# Tuning a minibinder against a histidine-containing phosphotransfer protein

The target is a histidine-containing phosphotransfer protein from Fagaceae: MASSSLQQQIASMRQSLFDEGIIDRDRFIQLETMTNPDFVNIVIEAYFKDSPKAINDIENALEANPLNVTELDRCLHIFKDGNDCIGASKVITEINNIKFFCYDKDMERSKSRAALVTMQQEYIILKSKLEAYLALLRQAALAPVSMSNTNPPGQGSANGND

The starting design is a 92-residue minibinder: SEEEEAKNLLKYAQKAIKILKEAINEVKSKKGIDKKKAKEKARIVAYAALSFIRQLQDLLDENGDDDEEKEELEELIEELKELGREKKKIFD

Folding the sequences together gives this model.
């Protein structure tokens, strides 16, 4: 069992994700309450592994000359689907802004590029905070009481803390 | 390493497909809110499976040499296609 201080840190970090609007509360609760203890980790892992390429594809599509709106829309849908799965609300907002600005003839690439920069910033914040949250969860799973059940305690273990 | 990454991607894809199979079976057997939860689980884990398979395909196409992993990937792609068809029948 994890310490009460670690459990408080986990609860506080989770709440901050919701309070800051980084993750949609209702979607994340749905994800956590689906069965199978690995499910949340599998989905988040797929999202982080998929996202760098998805973001790069959007960037390349937006810079194409001439602009291929069909291709840009395809790239945006792929990335949005992943963000919808985990409830990444601030990233979704910027995906929608890119889509909105793409179809105005006069100014929209400049506004779409600005929305892309903001999207990338929000993705970086999301990744940093969600990875920190998952690290706390992994730390709780490795609590010393749990570890002592799998290895006989030895005198050398006490010396390994340096 | 790219070899370790390929093995991890394959492992994650296999896990996601297993969970997708379970979710599809739950949709067939459950009612009400539990059926809605199973449908959402299936949608989400299908996203994960597709994501891992795309990344693995790109990685193996670039490296070109491991017929065994490519054969496993092709089996997973075919399995995901069949599950996608089954999902469409049940959800529609």
């Amino acid at each position: 069992m994890a310490s009460s201080s670690l459990q408080q840190q986990i609860a506080s970090m989770r709440q901050s994700l919701f309070d800051e609007g980084i993750i949609d509360r209702d979607r994340f609760i749905q994800l956590e309450t689906m069965t199978n203890p690995d499910f949340v980790n599998i989905v988040i892992e797929a999202y982080f592994k998929d996202s760098p390429k998805a973001i790069n594809d959007i960037e390349n599509a937006l810079e194409a000359n001439p602009l291929n709106v069909t291709e840009l829309d395809r790239c945006l849908h792929i990335f949005k689907d992943g963000n919808d799965c985990i409830g990444a609300s601030k990233v979704i907002t910027e995906i929608n802004n890119i889509k909105f600005f793409c179809y105005d003839k006069d100014m929209e690439r400049s506004k779409s590029r600005a929305a892309l920069v903001t999207m990338q910033q929000e993705y970086i914040i999301l990744k940093s905070k969600l990875e920190a949250y998952l690290a706390l969860l992994r730390q709780a799973a490795l609590a010393p009481v749990s570890m002592s059940n799998t290895n006989p305690p030895g005198q050398g273990s006490a010396n390994g803390n340096d | 390493s790219e070899e370790e990454e390929a093995k991890n991607l394959l492992k994650y894809a296999q896990k996601a497909i297993k969970i997708l199979k379970e979710a599809i079976n739950e949709v067939k057997s459950k009612k009400g809110i539990d059926k809605k939860k199973a449908k959402e689980k299936a949608r989400i884990v299908a996203y994960a499976a597709l994501s891992f398979i795309r990344q693995l395909q790109d990685l193996l196409d670039e490296n070109g040499d491991d017929d065994e992993e490519k054969e496993e990937l092709e089996e997973l792609i075919e399995e995901l296609k069949e599950l996608g068809r089954e999902k469409k029948k049940i959800f529609d």

The site is mostly helical. The target's M34, F39, I42, V43 and A46 form a hydrophobic surface, with charged residues such as R27, K49, D50 and D81 around it. The binder meets it with helices 1 and 2.

All structures and binding changes here come from computational predictions, not measurements. Each step edits the template, meaning the best design so far, and is compared with it.

## Helix 2 and its neighbors

Step 1 is Y47K, in the binder's helix 2, and predicted affinity increases. The tyrosine lay against the target's own Y47, G82 and C85, while the lysine forms a salt bridge with the target's D81. That charge pairing probably outweighs the lost ring contacts. K47 enters the template.

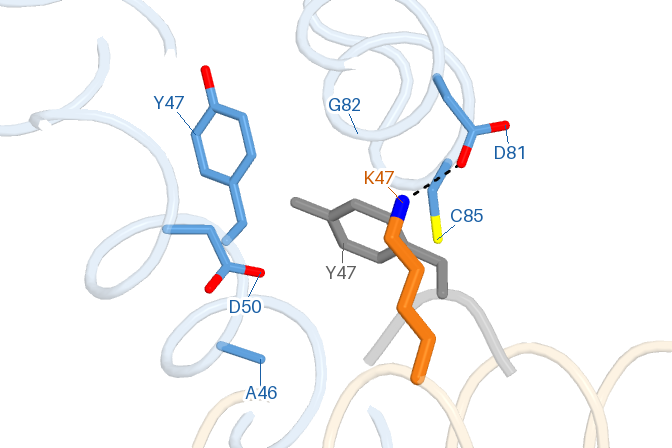
Y47K near the target's Y47, D81, G82 and C85, with the old side chain gray, the new one orange and target residues blue. Each close-up shows one of several predicted models, with close polar atoms joined by dashes; a bond that most other predictions lack is treated as absent in the text.

Step 2 combines A16L, I19M and K47H, and affinity probably sinks far below the template's. In helix 1, L16 reaches the target's I42 and M19 stays on its F39. Histidine, shorter than lysine and mostly uncharged, touches the target's D81 without a salt bridge, a plausible source of the loss.

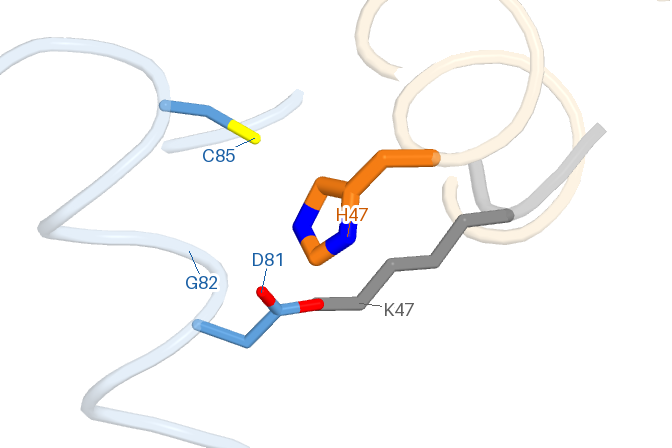
K47H beside the target's D81, G82 and C85.

With N8E and S51M in step 3, the modelled interface binds about as well as before. Position 8 makes no lasting contact either way. Position 51 trades a hydrogen bond to the target's D50 for contact with the target's Y47, and the binder shifts. The template stays.

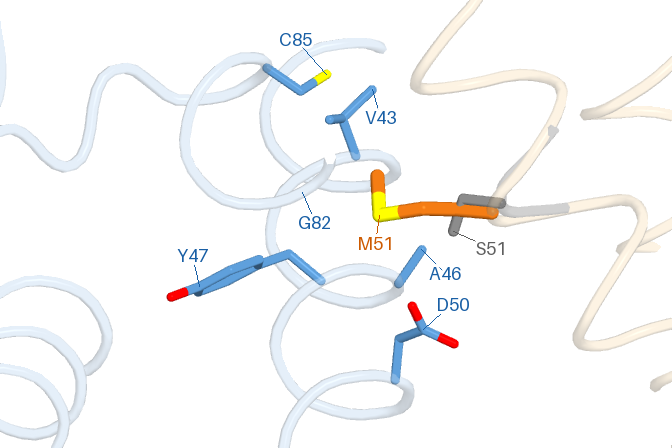
S51M near the target's A46, Y47 and D50, with the old binder laid onto the new pose.

Step 4 makes E40R and Q55L, and predicted affinity drops sharply. The binder's E40 paired with the target's R27, whereas arginine brings a like charge and finds no stable partner. L55 moves from the target's K49 to its A46 and D50 as the pose shifts. The charge reversal is the likelier cause, though it is not tested alone.

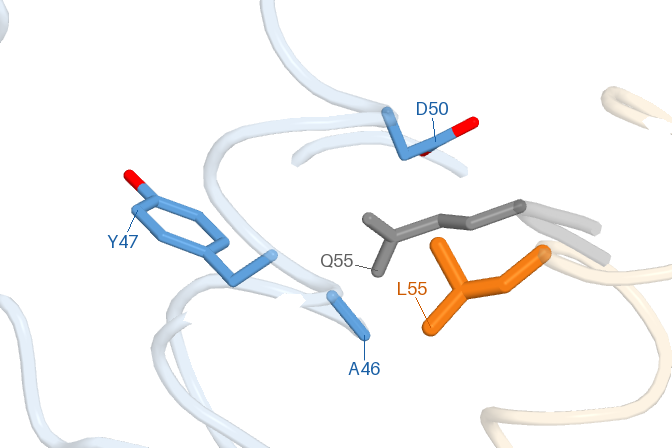
Q55L near the target's A46 and D50, with the old binder laid onto the new pose.

Step 5 brings I44L, V45Y and Q55W, and expected affinity falls far below the template's. The binder's I44 nestled among the target's M34, F39, V43 and C85, with V45 on F39 and Q55 on K49. The variant cannot be placed reliably, so crowding by the large rings is only a guess.

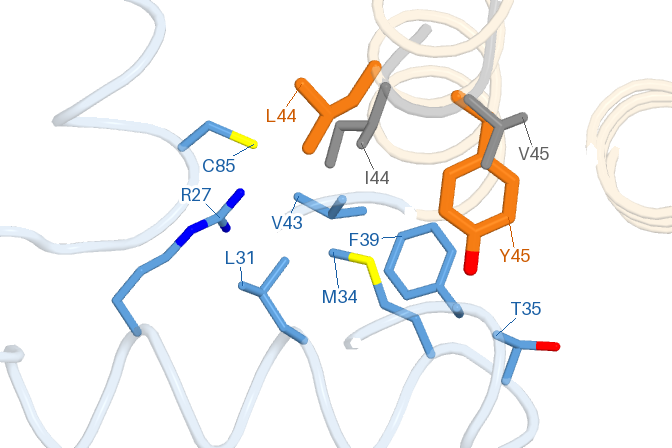
I44L and V45Y near the target's M34, F39, V43 and C85, with the variant laid onto the earlier design's pose.

With K15E, N25D and K47W in step 6, the interface is predicted to bind worse. Position 15 still touches the target's I42, and position 25 stays out of contact. Tryptophan spreads across the target's A46, Y47, D81, G82 and C85 but cannot form the salt bridge, suggesting that charge matters more here than coverage.

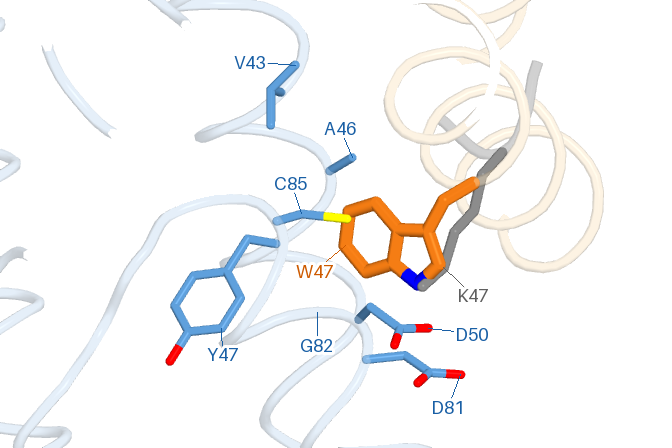
K47W against the target's A46, Y47, D81, G82 and C85.

## The hydrophobic surface and its rim

Step 7 makes Y12N, E40D and F52L, and predicted affinity is roughly maintained. D40 keeps the salt bridge to the target's R27. Position 12 moves from the target's E45 to I42, while L52 gives up most of the phenylalanine's contact with the target's I42, E45, A46 and K49. The pose shifts and the binder's R43 pairs with the target's D81, perhaps compensating. The template is unchanged.

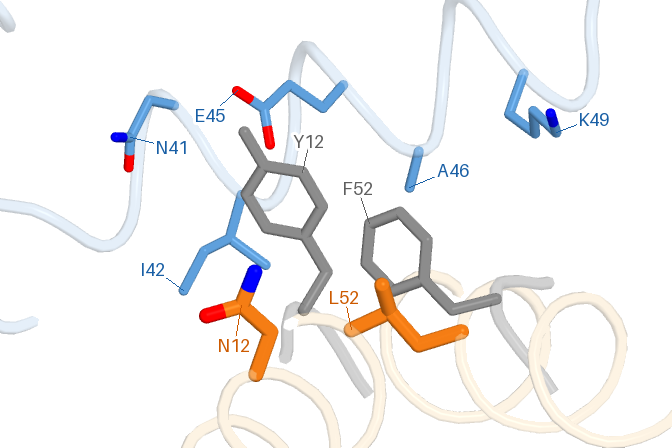
F52L and Y12N near the target's I42, E45, A46 and K49.

Step 8 combines E5Q, I44R and V45A, and affinity probably slips below the template's. The binder adopts a different pose, where Q5 has lost the salt bridge to the target's K49 and A45 only grazes its F39. R44 leaves the hydrophobic pocket to pair with the target's D38, as might be expected of a charge that is costly to bury.

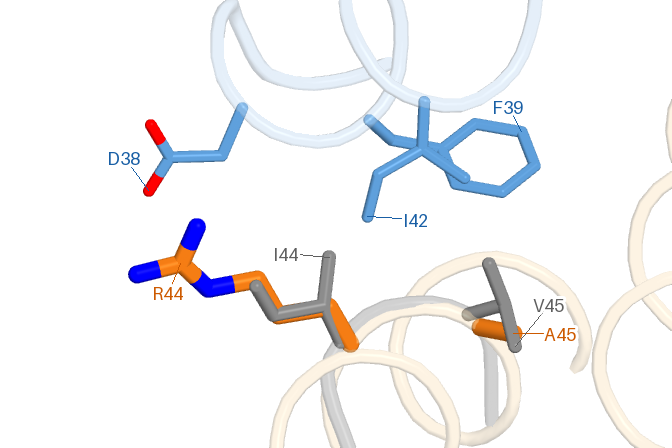
I44R and V45A near the target's D38, F39 and I42, with the old binder laid onto the new pose.

With I19M and E40N in step 9, the modelled interface binds much worse. M19 still rests on the target's F39, but neutral N40 loses the salt bridge to the target's R27. Set beside the tolerated aspartate, this points to the negative charge, although methionine may share the blame.

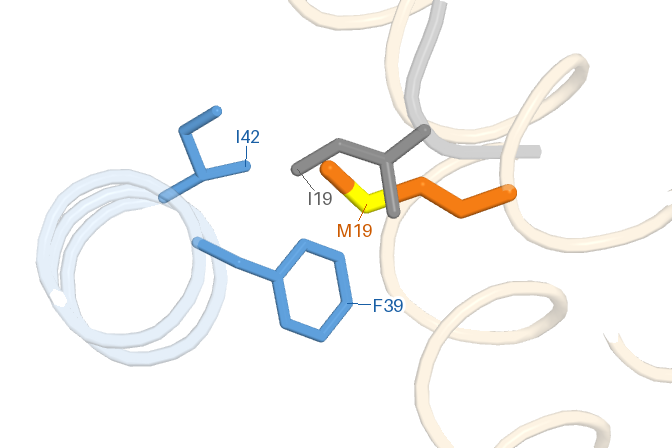
I19M beside the target's F39 and I42.

Step 10 pairs I19L with F52L, and predicted affinity decreases steeply. L19 keeps touching the target's F39, while L52 loses the ring's contacts around the target's I42 and A46. Since step 7 tolerated F52L, either its cost depends on the surrounding edits or position 19 prefers isoleucine's branching.

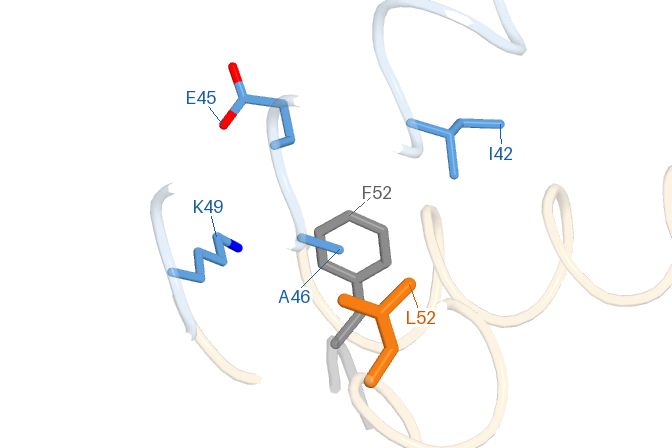
F52L near the target's I42, E45, A46 and K49.

## Around the target's M34 loop

Step 11 brings A23L, I33G and V45A, and affinity probably rises above the template's. L23 extends from helix 1 to the target's M34, which alanine did not reach, though the binder's E40 and I44 lose touch with it. A45 largely withdraws from the target's F39, and position 33 makes no contact before or after. The new hydrophobic contact may help, but no edit is isolated. All three are carried forward.

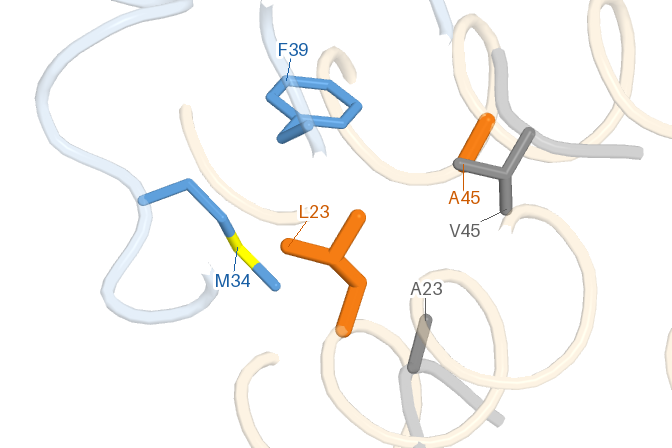
V45A and A23L near the target's M34 and F39.

With E22S and K37N in step 12, the interface is predicted to bind better. S22 gives up a hydrogen bond to the target's N36, while N37 makes one with the target's Q30, which lysine only brushed. The binder shifts, bringing its A16, I19 and K41 against the target's F39, M34 and T33, respectively. The shorter side chains may permit this new seating. Both join the template.

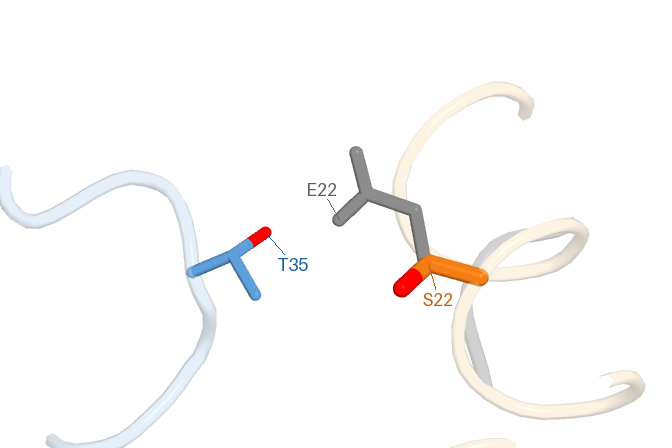
E22S near the target's T35, with the old binder laid onto the new pose.

Step 13 is I19V alone, and predicted affinity is maintained. Valine branches next to the backbone like isoleucine and keeps its contacts with the target's M34 and F39, so the extra carbon seems dispensable. The template retains I19.

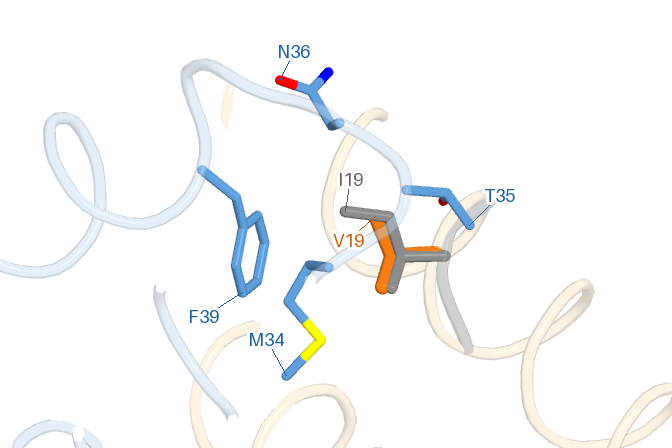
I19V beside the target's M34 and F39.

## Along helix 2

Step 14 makes E40H and R54K, and affinity probably sinks below the template's. H40 loses the salt bridge to the target's R27, and K54 lets go of the target's I78. The pose shifts, also breaking the bond from the binder's N37 to the target's Q30. The result again fits a preference for an acid at position 40.

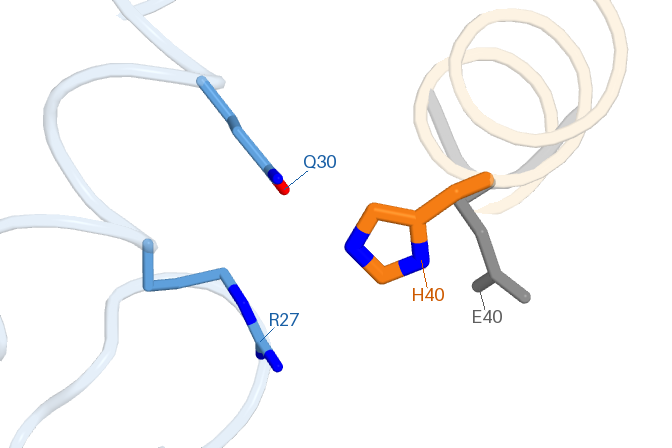
E40H near the target's R27 and Q30, with the old binder laid onto the new pose.

With Q55M in step 15, the modelled interface binds no differently. Methionine keeps glutamine's contact with the target's D50 and adds its A46, to no evident benefit. Q55 stays.

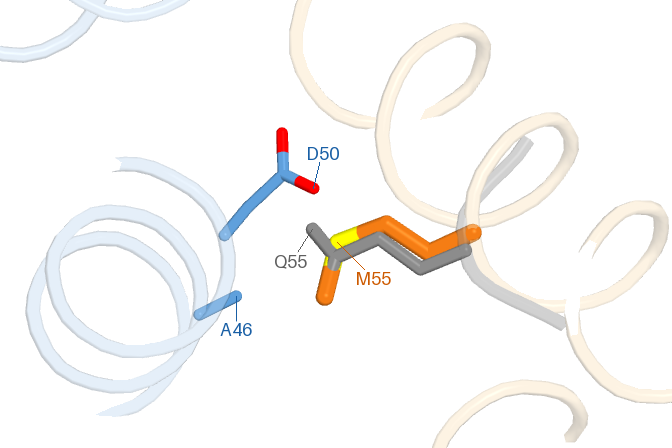
Q55M beside the target's A46 and D50.

Step 16 tries S51M alone, and predicted affinity holds steady. Serine has no lasting contact in this template, while methionine reaches the target's A46, Y47 and D50. The binder's Q55 loses touch with that D50, possibly offsetting the gain. S51 stays.

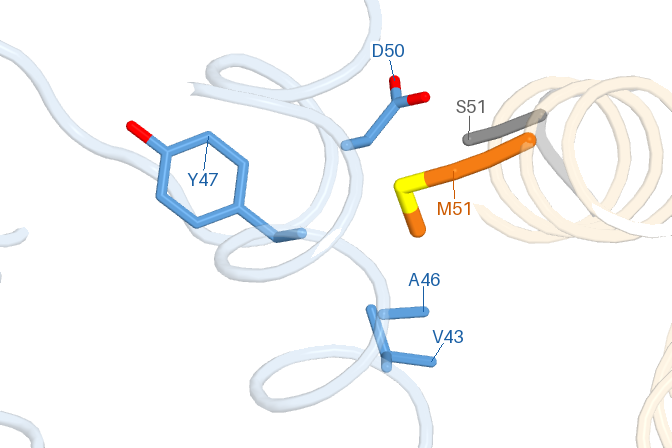
S51M near the target's A46, Y47 and D50.

Step 17 combines Y12L, K47L and F52L, and expected affinity falls far below the template's. L12 still meets the target's I42, but L47 forfeits salt bridges to the target's D81 and D84. L52 loses the target's V43 and A46 and only skims I42. Losing charge pairing and hydrophobic contact together probably explains the drop.

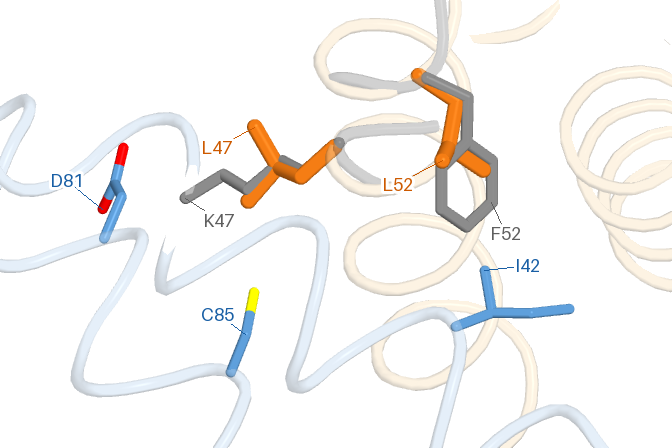
K47L and F52L near the target's I42, D81 and C85, with the old binder laid onto the new pose.

## What this target wants

The best design comes from step 12 and carries E22S, A23L, I33G, K37N, V45A and Y47K. It is predicted to bind far better than the start, with a confidently modelled interface.

Its sequence is: SEEEEAKNLLKYAQKAIKILKSLINEVKSKKGGDKKNAKEKARIAAKAALSFIRQLQDLLDENGDDDEEKEELEELIEELKELGREKKKIFD

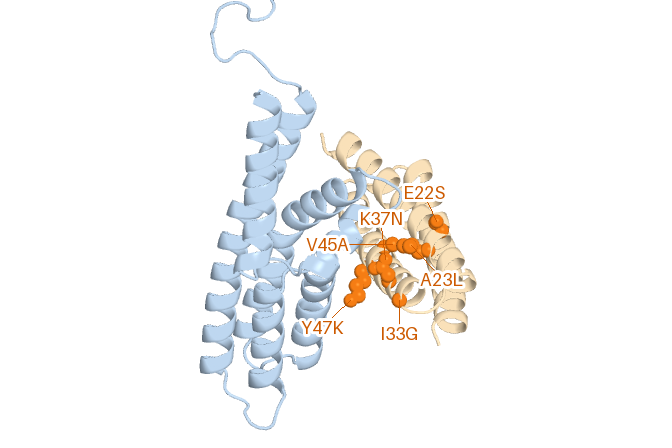
The final complex, with the target pale blue, the binder pale orange and side chains that differ from the start as orange spheres.

The predictions favor complementary charges around a hydrophobic center. Binder position 47 wants lysine facing the target's D81 and D84, the only gain traced to a single edit. Position 40 wants glutamate or aspartate facing the target's R27.

In the center, the predictions favor binder I44 against the target's M34 and C85, and isoleucine or valine at position 19 against its M34 and F39. Phenylalanine is the safer choice at 52, over the target's I42, V43 and A46. At the rim, the binder's N37 and K41 hydrogen bond to the target's Q30 and T33. L23, G33 and A45 are favored only as a set, as are S22 and N37.

The changes to avoid, judging mostly from combined edits, are removing the charge at binder position 40 or 47, putting arginine at 44, and putting methionine or leucine at 19. Large rings at 45 and 55 are suspect too, while methionine at 51 or 55 adds contact without any predicted gain in affinity.